Side-chain swaps in a nanobody against a thioredoxin family protein

The target was a thioredoxin family protein from Alicyclobacillus: MFKEISDTEVLEVAAQEKNVIVFFYTPLCGTCKLARRMLEIVAATLPGLVIYTCDANFARPLLEAFEVQSVPALAYLRDGELTSLQFAFHGVDDLYARIKQFFSASERAE

The starting nanobody, numbered sequentially along the chain, was: EVQLVESGGRLVRTGGSLRLSCAASGYTRNLLGVGWFRQAPGKEREVVAAINLRSGRTWYADSVKGRFTISRDNAKNTVYLQMNSLKPEDTAVYYCARFYVWTRGVPRADQYHYWGQGTQVTVSS

A model of the two together, with the target as the first chain:
């Protein structure tokens, strides 16, 4: 499931939800469209997965704070903390494995 | 209208101990990153310690590691800095600060949105 949110909403969901994935994009970015299609396939195989989407054109202060230097980008957040950034979208299998590992790491602890 | 108020700064002797408090009011539930910073005369503000209020994860500058401890009381919306084995080089104005999202790496002052007005700590020989 994909949920478009504003940059201020990114801050709110990151503070309220334990695990958050944000996809940063711009509407006229061809590589962003390809990355989105890969993420749609991953989301179809992981029912209950929520990927937040945020238009980078309206998120410059947030992109600066996260050090997001290009789009497409995935930001992985846990407990209000940016744990990693991903700029490489090598394929559906790689993306699926990395997203699964992100949620699995959360389950081991806490 | 987030407000942060530091307290507890005073004059202490070398080797002494001091506890600083930072009480927060207003809407702070999404401000999970809290840091203590200090600024000595003629120097840039530097991070001393930080804590994630949700996870409890902490970070310390090398210059204070083992001597300073950051802690929290979430019920009082207050963060503390316990400072032991104080040295004259610890003399500074100490500030607490809050940030929405904690980035990876060393906490930096330019990442924090809300700041207190500071409390003076002076360590005499």
């Amino acid at each position: 499931m994909f949920k478009e949110i504003s940059d201020t909403e990114v801050l709110e969901v990151a503070a309220q939800e334990k695990n958050v994935i944000v996809f940063f994009y711009t509407p006229l970015c061809g590589t962003c469209k390809l990355a989105r299609r890969m993420l749609e396939i991953v989301a179809a195989t992981l029912p209950g997965l929520v990927i937040y989407t945020c238009d980078a054109n309206f998120a410059r202060p947030l992109l600066e704070a996260f050090e997001v230097q290009s789009v497409p980008a995935l930001a992985y957040l846990r407990d209000g903390e940016l744990t990693s950034l991903q700029f490489a979208f090598h394929g559906v299998d790689d993306l699926y494995a990395r997203i699964k590992q992100f949620f699995s790491a959360s389950e081991r602890a806490e | 209208e987030v407000q942060l108020v530091e307290s507890g700064g005073r004059l202490v002797r070398t080797g002494g101990s001091l506890r600083l408090s930072c009480a927060a009011s207003g809407y702070t539930r999404n401000l999970l990153g809290v840091g203590w910073f200090r600024q000595a005369p003629g120097k840039e503000r530097e991070v001393v310690a930080a804590i994630n209020l949700r996870s409890g994860r902490t970070w310390y500058a090398d210059s204070v590691k083992g001597r300073f401890t950051i802690s929290r009381d979430n019920a009082k919306n207050t963060v503390y800095l316990q400072m032991n084995s104080l040295k004259p080089e610890d003399t500074a104005v100490y500030y607490c600060a809050r940030f929405y999202v904690w980035t990876r790496g060393v906490p930096r002052a330019d990442q924090y949105h809300y700041w207190g007005q500071g409390t003076q700590v002076t360590v005499s020989s």

All structures and binding changes here were predicted by computer, not measured.

In the first step, the nanobody with L32V and R54F was a weaker predicted hit than the starting design. Its Leu32 in CDR1 had rested against target Ala15, while its Arg54 in CDR2 had touched target Asp79 and hydrogen-bonded to the backbone of Ala15 and Glu17. Phenylalanine cannot make those bonds and valine has less reach, so either could explain why the variant had no reliable placement.

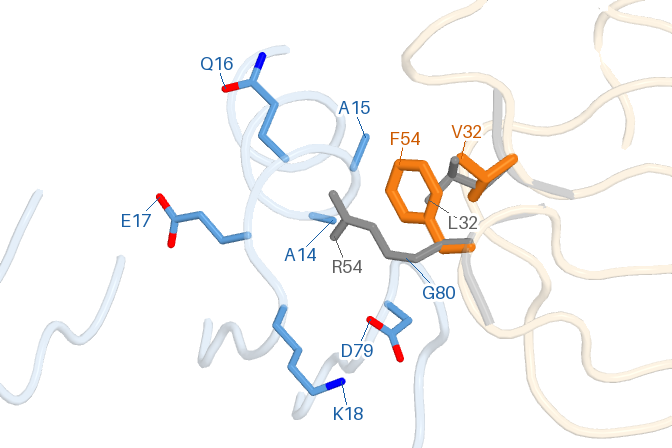
L32V and R54F overlaid on the earlier pose near target Ala15, Glu17 and Asp79, with old side chains gray, new ones orange and target residues blue. Only one of the repeated predictions is pictured each time, with dashes for its possible hydrogen bonds; the discussion ignores those that don't recur across predictions.

G33L with A109P made predicted binding no different, and neither was kept. Neither position held a steady contact before or after, although binder Asn52 picked up a hydrogen bond to target Glu81.

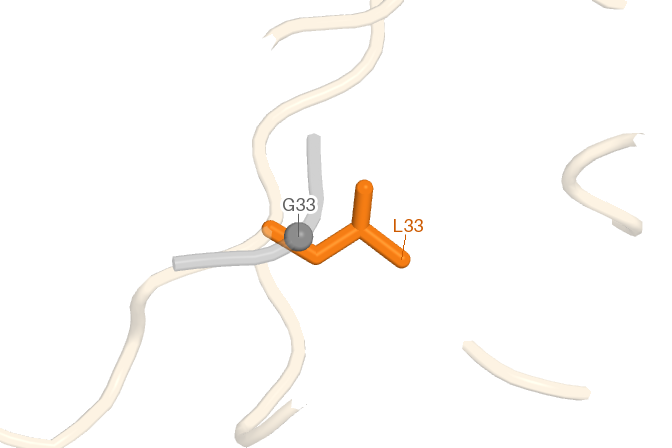
G33L, with no target residue close enough to draw.

The R57K, Y100L and V101A variant was predicted to bind worse and could not be placed with confidence. Binder Arg57 had formed a salt bridge with target Glu81. In CDR3, Tyr100 and Val101 had covered target Leu11, with the valine also reaching Phe66. Lysine keeps the charge, so reduced hydrophobic cover is a plausible cause, though the swaps were not separated.

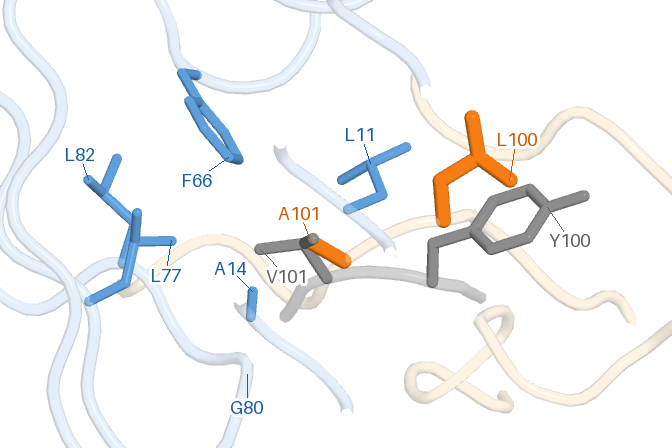
Y100L and V101A beside target Leu11 and Phe66.

With R54G and W102Q, the binder was a weaker computed hit, with an uncertain pose. Glycine removed the arginine's hydrogen bonds. Binder Trp102 had lain against target Glu81 while pairing its backbone with those of Gly80 and Leu82, so two likely anchors changed at once.

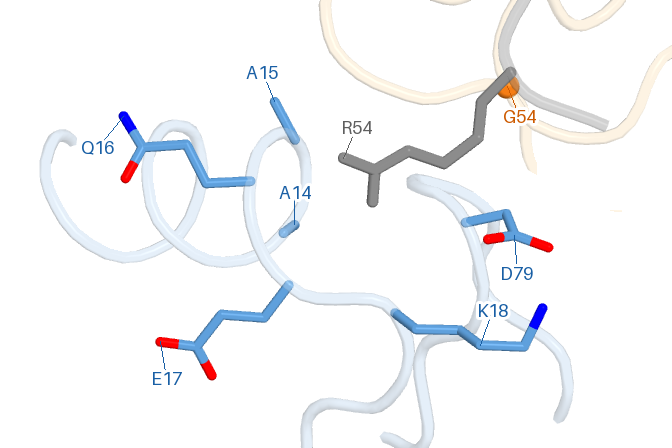
R54G overlaid on the earlier pose near target Ala15, Glu17 and Asp79.

N30E with W102Y made modelled binding weaker and left no dependable pose. Binder Asn30 had only grazed target Leu11, Glu12 and Ala15. A glutamate there might repel Glu12, or the smaller tyrosine ring might cover target Glu81 less well.

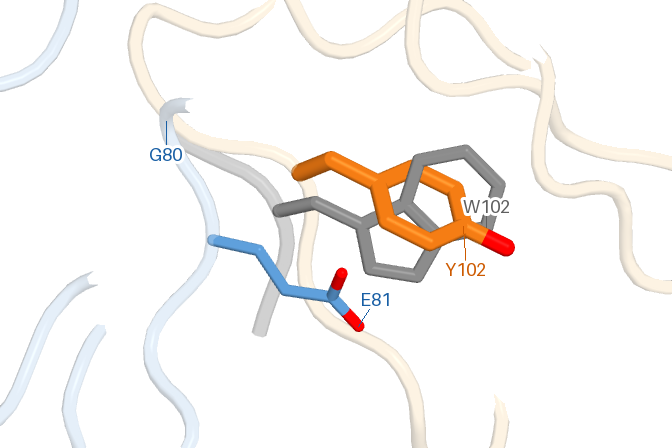
W102Y beside target Gly80 and Glu81.

The V101F variant was expected to bind about equally and was set aside. Valine had touched target Leu11 and Phe66, and the ring added Leu62 and Ala65. This hydrophobic patch evidently had room, but the extra contact brought no clear gain.

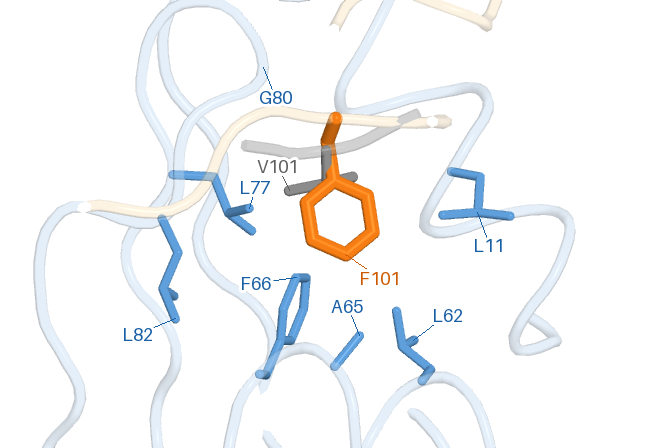
V101F among target Leu11, Leu62, Ala65 and Phe66.

The binder with R54L was a weaker predicted hit and had no convincing placement. Because this swap came alone, it suggests that aliphatic bulk cannot stand in for the arginine, whose tip donated hydrogen bonds to the target backbone and put positive charge near Asp79.

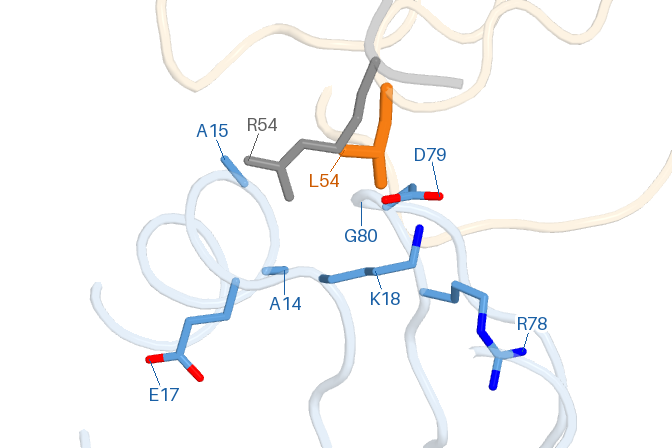
R54L overlaid on the earlier pose near target Ala15, Glu17 and Asp79.

R54S, R57T and R108L together made computed binding weaker, and the pose became uncertain. Besides the contacts of binder Arg54, they gave up the salt bridges from Arg57 to target Glu81 and from Arg108 to target Glu67. Shedding so much positive charge probably suited this acidic surface poorly.

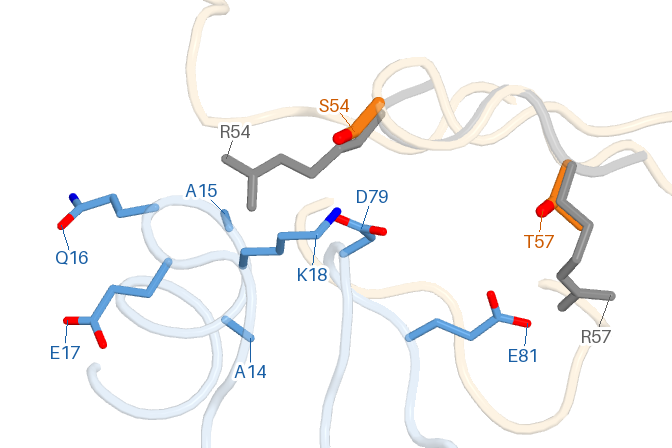
R54S and R57T near target Glu17, Asp79 and Glu81.

The R54H and R108K variant probably bound worse, according to the prediction, and again could not be placed reliably. Lysine could in principle still pair with target Glu67, whereas histidine is shorter than arginine and mostly neutral. That casts suspicion on binder position 54 without clearing 108.

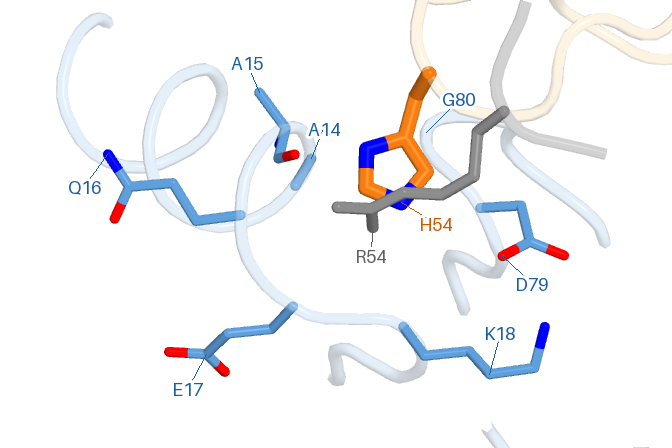
R54H near target Ala15, Glu17 and Asp79.

The binder with V34S, T103V and R104G was a stronger predicted hit and replaced the starting sequence as the best design so far. Its Thr103 had only brushed target Ala65, Phe66 and Leu82. The similarly shaped but nonpolar Val103 settled against Leu82, while Gly104 gave up the arginine's contact with that residue. Binder position 34 had no steady contact either way.

Elsewhere, binder Leu32 gained target Ala14 and Gly80, Asn52 bonded to target Glu81, and Trp102 lost its backbone bond to target Gly80. A better hydrophobic match at Leu82 is a reasonable reading, but no single swap can take the credit.

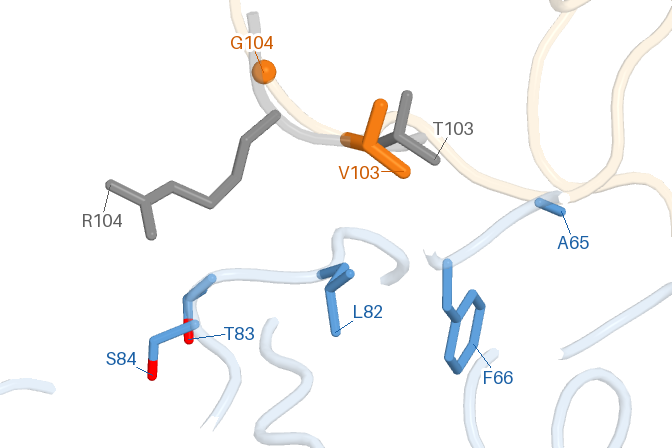
T103V and R104G near target Ala65, Phe66 and Leu82.

On this new background, V101F with D110E made predicted binding weaker. The ring kept the valine's contacts with target Leu11, Phe66 and Glu81 and added Leu77, Gly80 and Leu82. However, binder Trp102 lost its contact with Glu81 and its backbone bond to Leu82, and binder Val103 also came off Leu82. Position 110 had no steady contact before or after, so the ring may have displaced its neighbours, though D110E could have acted indirectly.

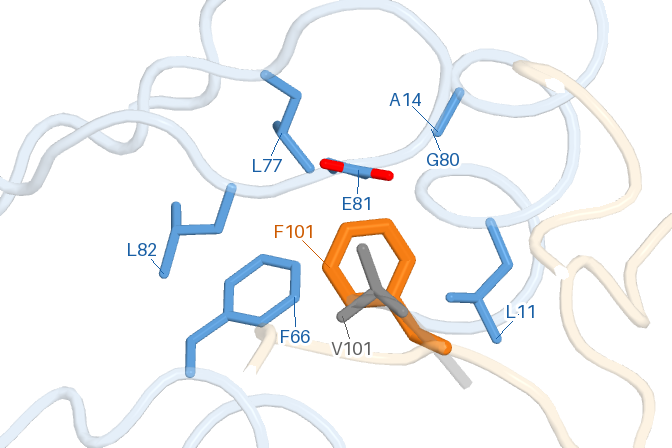
V101F among target Leu11, Phe66, Leu77 and Leu82.

The W102Q variant was predicted to bind far worse, with no trustworthy pose. Glutamine has the same backbone atoms to offer target Leu82, so the loss points to the indole, which lay against target Glu81 and perhaps held CDR3 in position for backbone pairing.

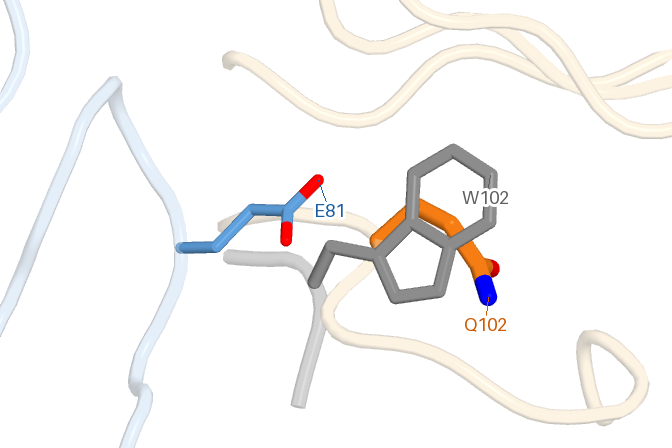
W102Q overlaid on the earlier pose beside target Glu81.

With G33N and V101F, the binder was a stronger computed hit than the best design so far, and both swaps were kept. Where glycine had made no steady contact, Asn33 hydrogen-bonded to the backbone of target Gly80. Phe101 left target Glu81, kept Leu11 and Phe66, and reached Val10, Ala14, Leu62, Leu77 and Gly80.

Binder Trp102 also regained its backbone bond to target Gly80, Val103 met target Phe66, and Asn30 bonded to target Glu12, although Leu32 lost target Ala14 and Arg54 lost target Gly80. Since the ring had brought no gain earlier, it may have needed Asn33 to seat it, but the asparagine alone could also account for the improvement.

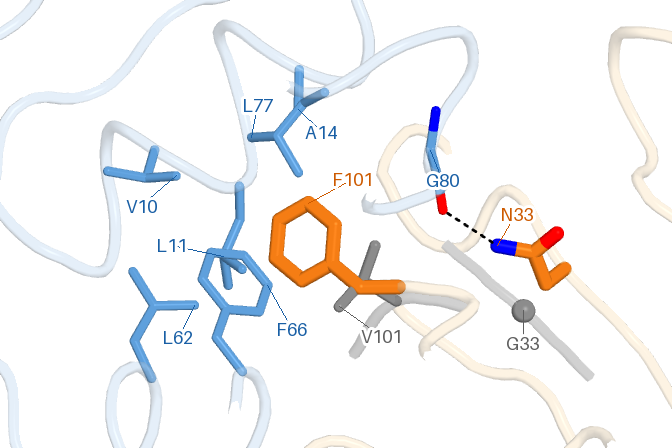
G33N and V101F with target Val10, Leu11, Leu62, Phe66 and Gly80.

N33F, Y100R and F101V made modelled binding far weaker. Binder Phe33 touched target Gly80 and Glu81 but could not supply the hydrogen bond, and Val101 reached only target Leu11 and Phe66. Arg100 still met Leu11, though it brought a charge to a nonpolar partner. Binder Tyr27 lost its bond to target Glu12, and a new contact between binder Ser55 and target Asp79 apparently did not make up for these losses.

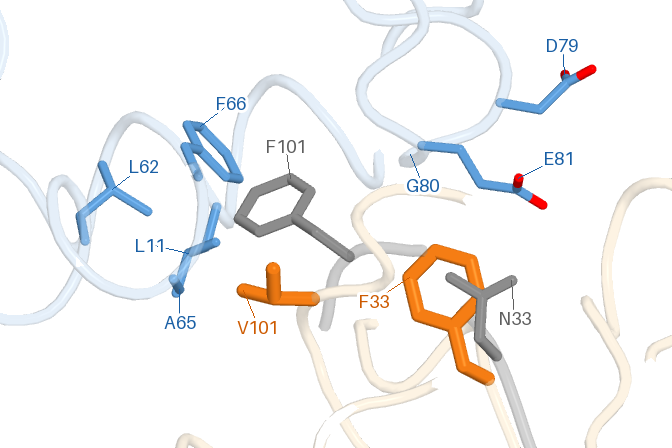
N33F and F101V near target Leu11, Phe66, Gly80 and Glu81.

The H113N variant was expected to bind better and became the best design so far. Neither side chain at this CDR3 position made steady contact with the target, so the contacts do not explain the gain.

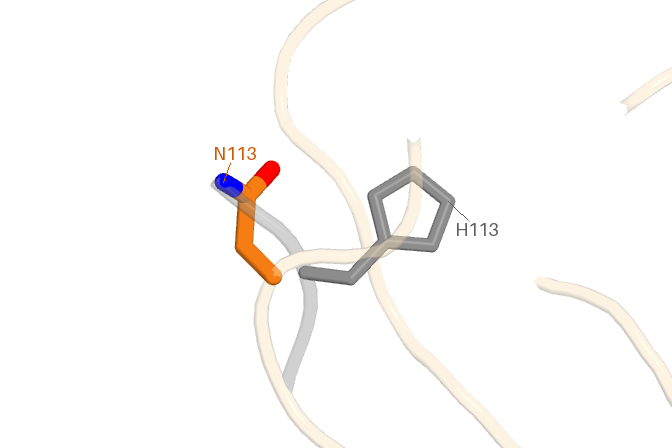
H113N, with no target residue near enough to show.

The binder with R54I and Y100D was a far weaker predicted hit and lacked a reliable pose. Its Arg54 had been bonding to the backbone of target Ala15 and forming a salt bridge with Asp79, neither of which isoleucine can do. Aspartate replaced the ring against target Leu11 with a short, charged group, so both swaps may have hurt.

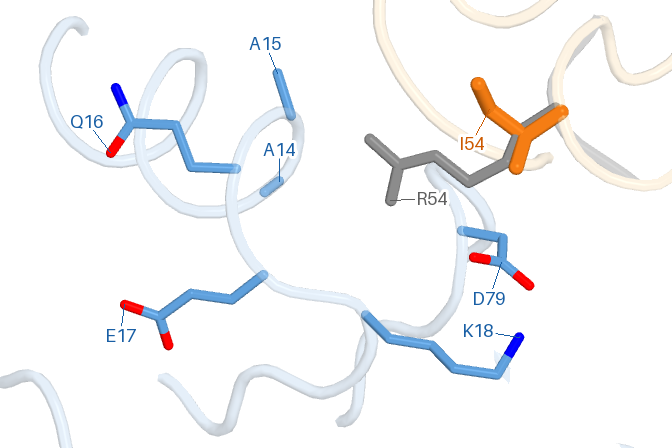
R54I overlaid on the earlier pose near target Ala15 and Asp79.

N52Y made computed binding far weaker, leaving the placement in doubt. Binder Asn52 had hydrogen-bonded to target Glu81 and the backbone of Asp79. Tyrosine was probably too long and bulky to reproduce that close polar fit.

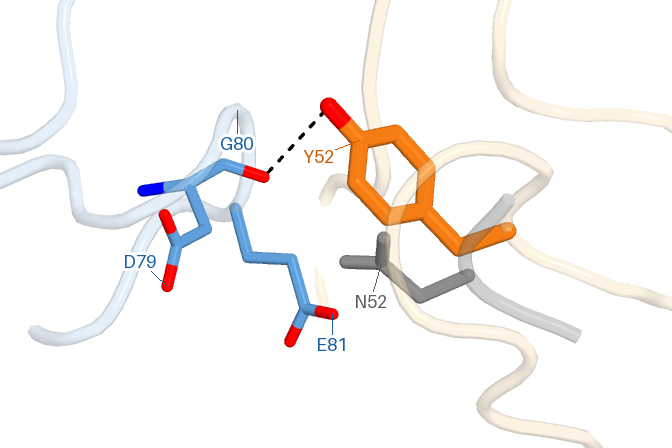
N52Y beside target Asp79, Gly80 and Glu81.

The N33V, N52H and R54I variant was predicted to bind worse, in a shifted pose. Binder Val33 lost the bond to target Gly80. His52 bonded to that backbone instead and touched Glu81, giving up the asparagine's bonds, while Ile54 lay against target Ala15, Asp79 and Gly80 without polar links. Binder Ser55 and Phe101 gained contact with Glu81, but Asn30, Leu32 and Phe101 lost target Glu12, Gly80 and Ala14, respectively. The new arrangement seemed a poor trade for the original polar network.

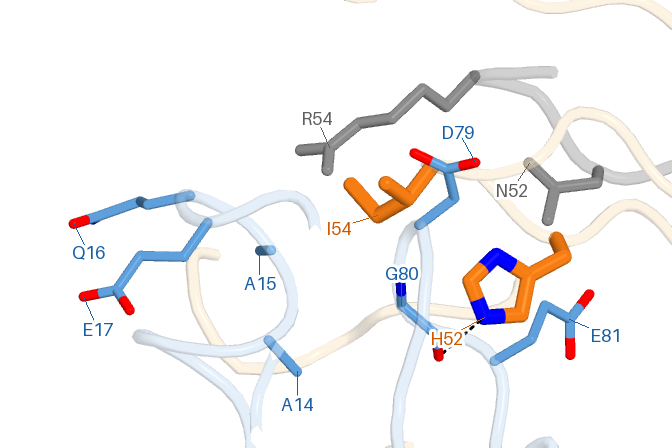
N52H and R54I near target Ala15, Asp79, Gly80 and Glu81.

With Y100V and R108Y, the binder was a far weaker modelled hit than the best design so far. Its Val100 still touched target Leu11. Tyr108 exchanged the salt bridge with target Glu67 for contact with Pro61, Leu62 and Ala65 and a hydrogen bond to the Leu62 backbone, while binder Tyr27 came away from target Glu12. The missing charge, the smaller side chain at 100, or both could be responsible.

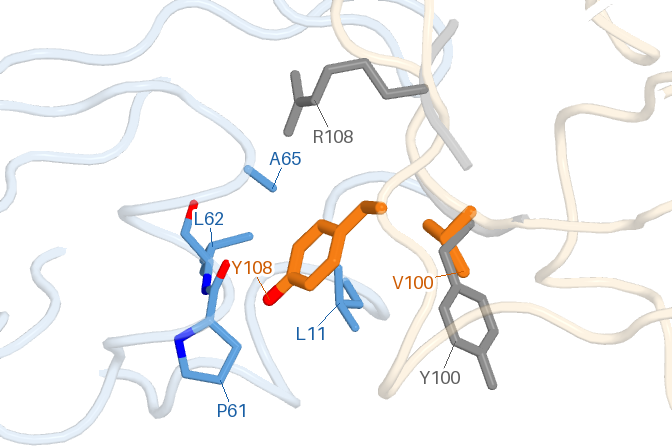
Y100V and R108Y near target Leu11, Pro61, Leu62 and Ala65, with the old binder overlaid on the new pose.

The best design overall carried G33N, V34S, V101F, T103V, R104G and H113N. It was predicted to bind far better than the start, with moderate confidence in its interface. Its sequence was: EVQLVESGGRLVRTGGSLRLSCAASGYTRNLLNSGWFRQAPGKEREVVAAINLRSGRTWYADSVKGRFTISRDNAKNTVYLQMNSLKPEDTAVYYCARFYFWVGGVPRADQYNYWGQGTQVTVSS

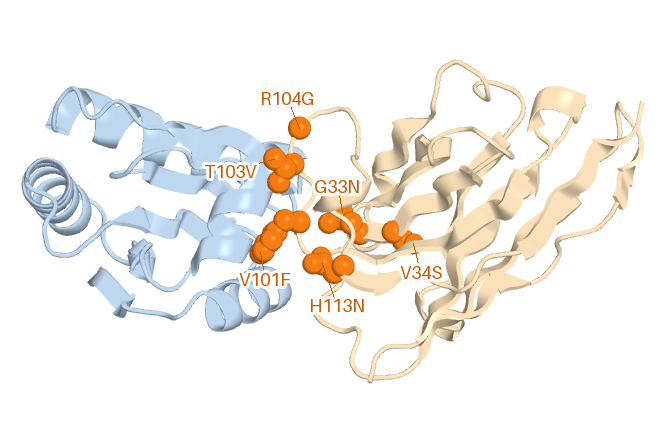
The final complex, with the target pale blue, the binder pale orange and side chains that differ from the start as orange spheres.

The predictions favored a binder that gripped the target's Asp79 to Leu82 stretch with small hydrogen-bonding side chains, Asn33 and Asn52, and with the backbone and indole of Trp102. They favored arginines at binder positions 54, 57 and 108, facing target Asp79, Glu81 and Glu67. The target's hydrophobic patch around Leu11, Phe66 and Leu82 was best covered by aromatic Tyr100 and Phe101 and nonpolar Val103, with binder Tyr27 and Asn30 bonding to target Glu12 alongside.

Single swaps gave the clearest case for keeping Asn52, Arg54 and Trp102, while the other preferences rested on combined swaps or modelled contacts. The predictions argued against a bulky ring at 52, shrinking Trp102, replacing Tyr100 or stripping the salt-bridging arginines, and against adding hydrophobic contact at the expense of hydrogen bonds to the target's backbone.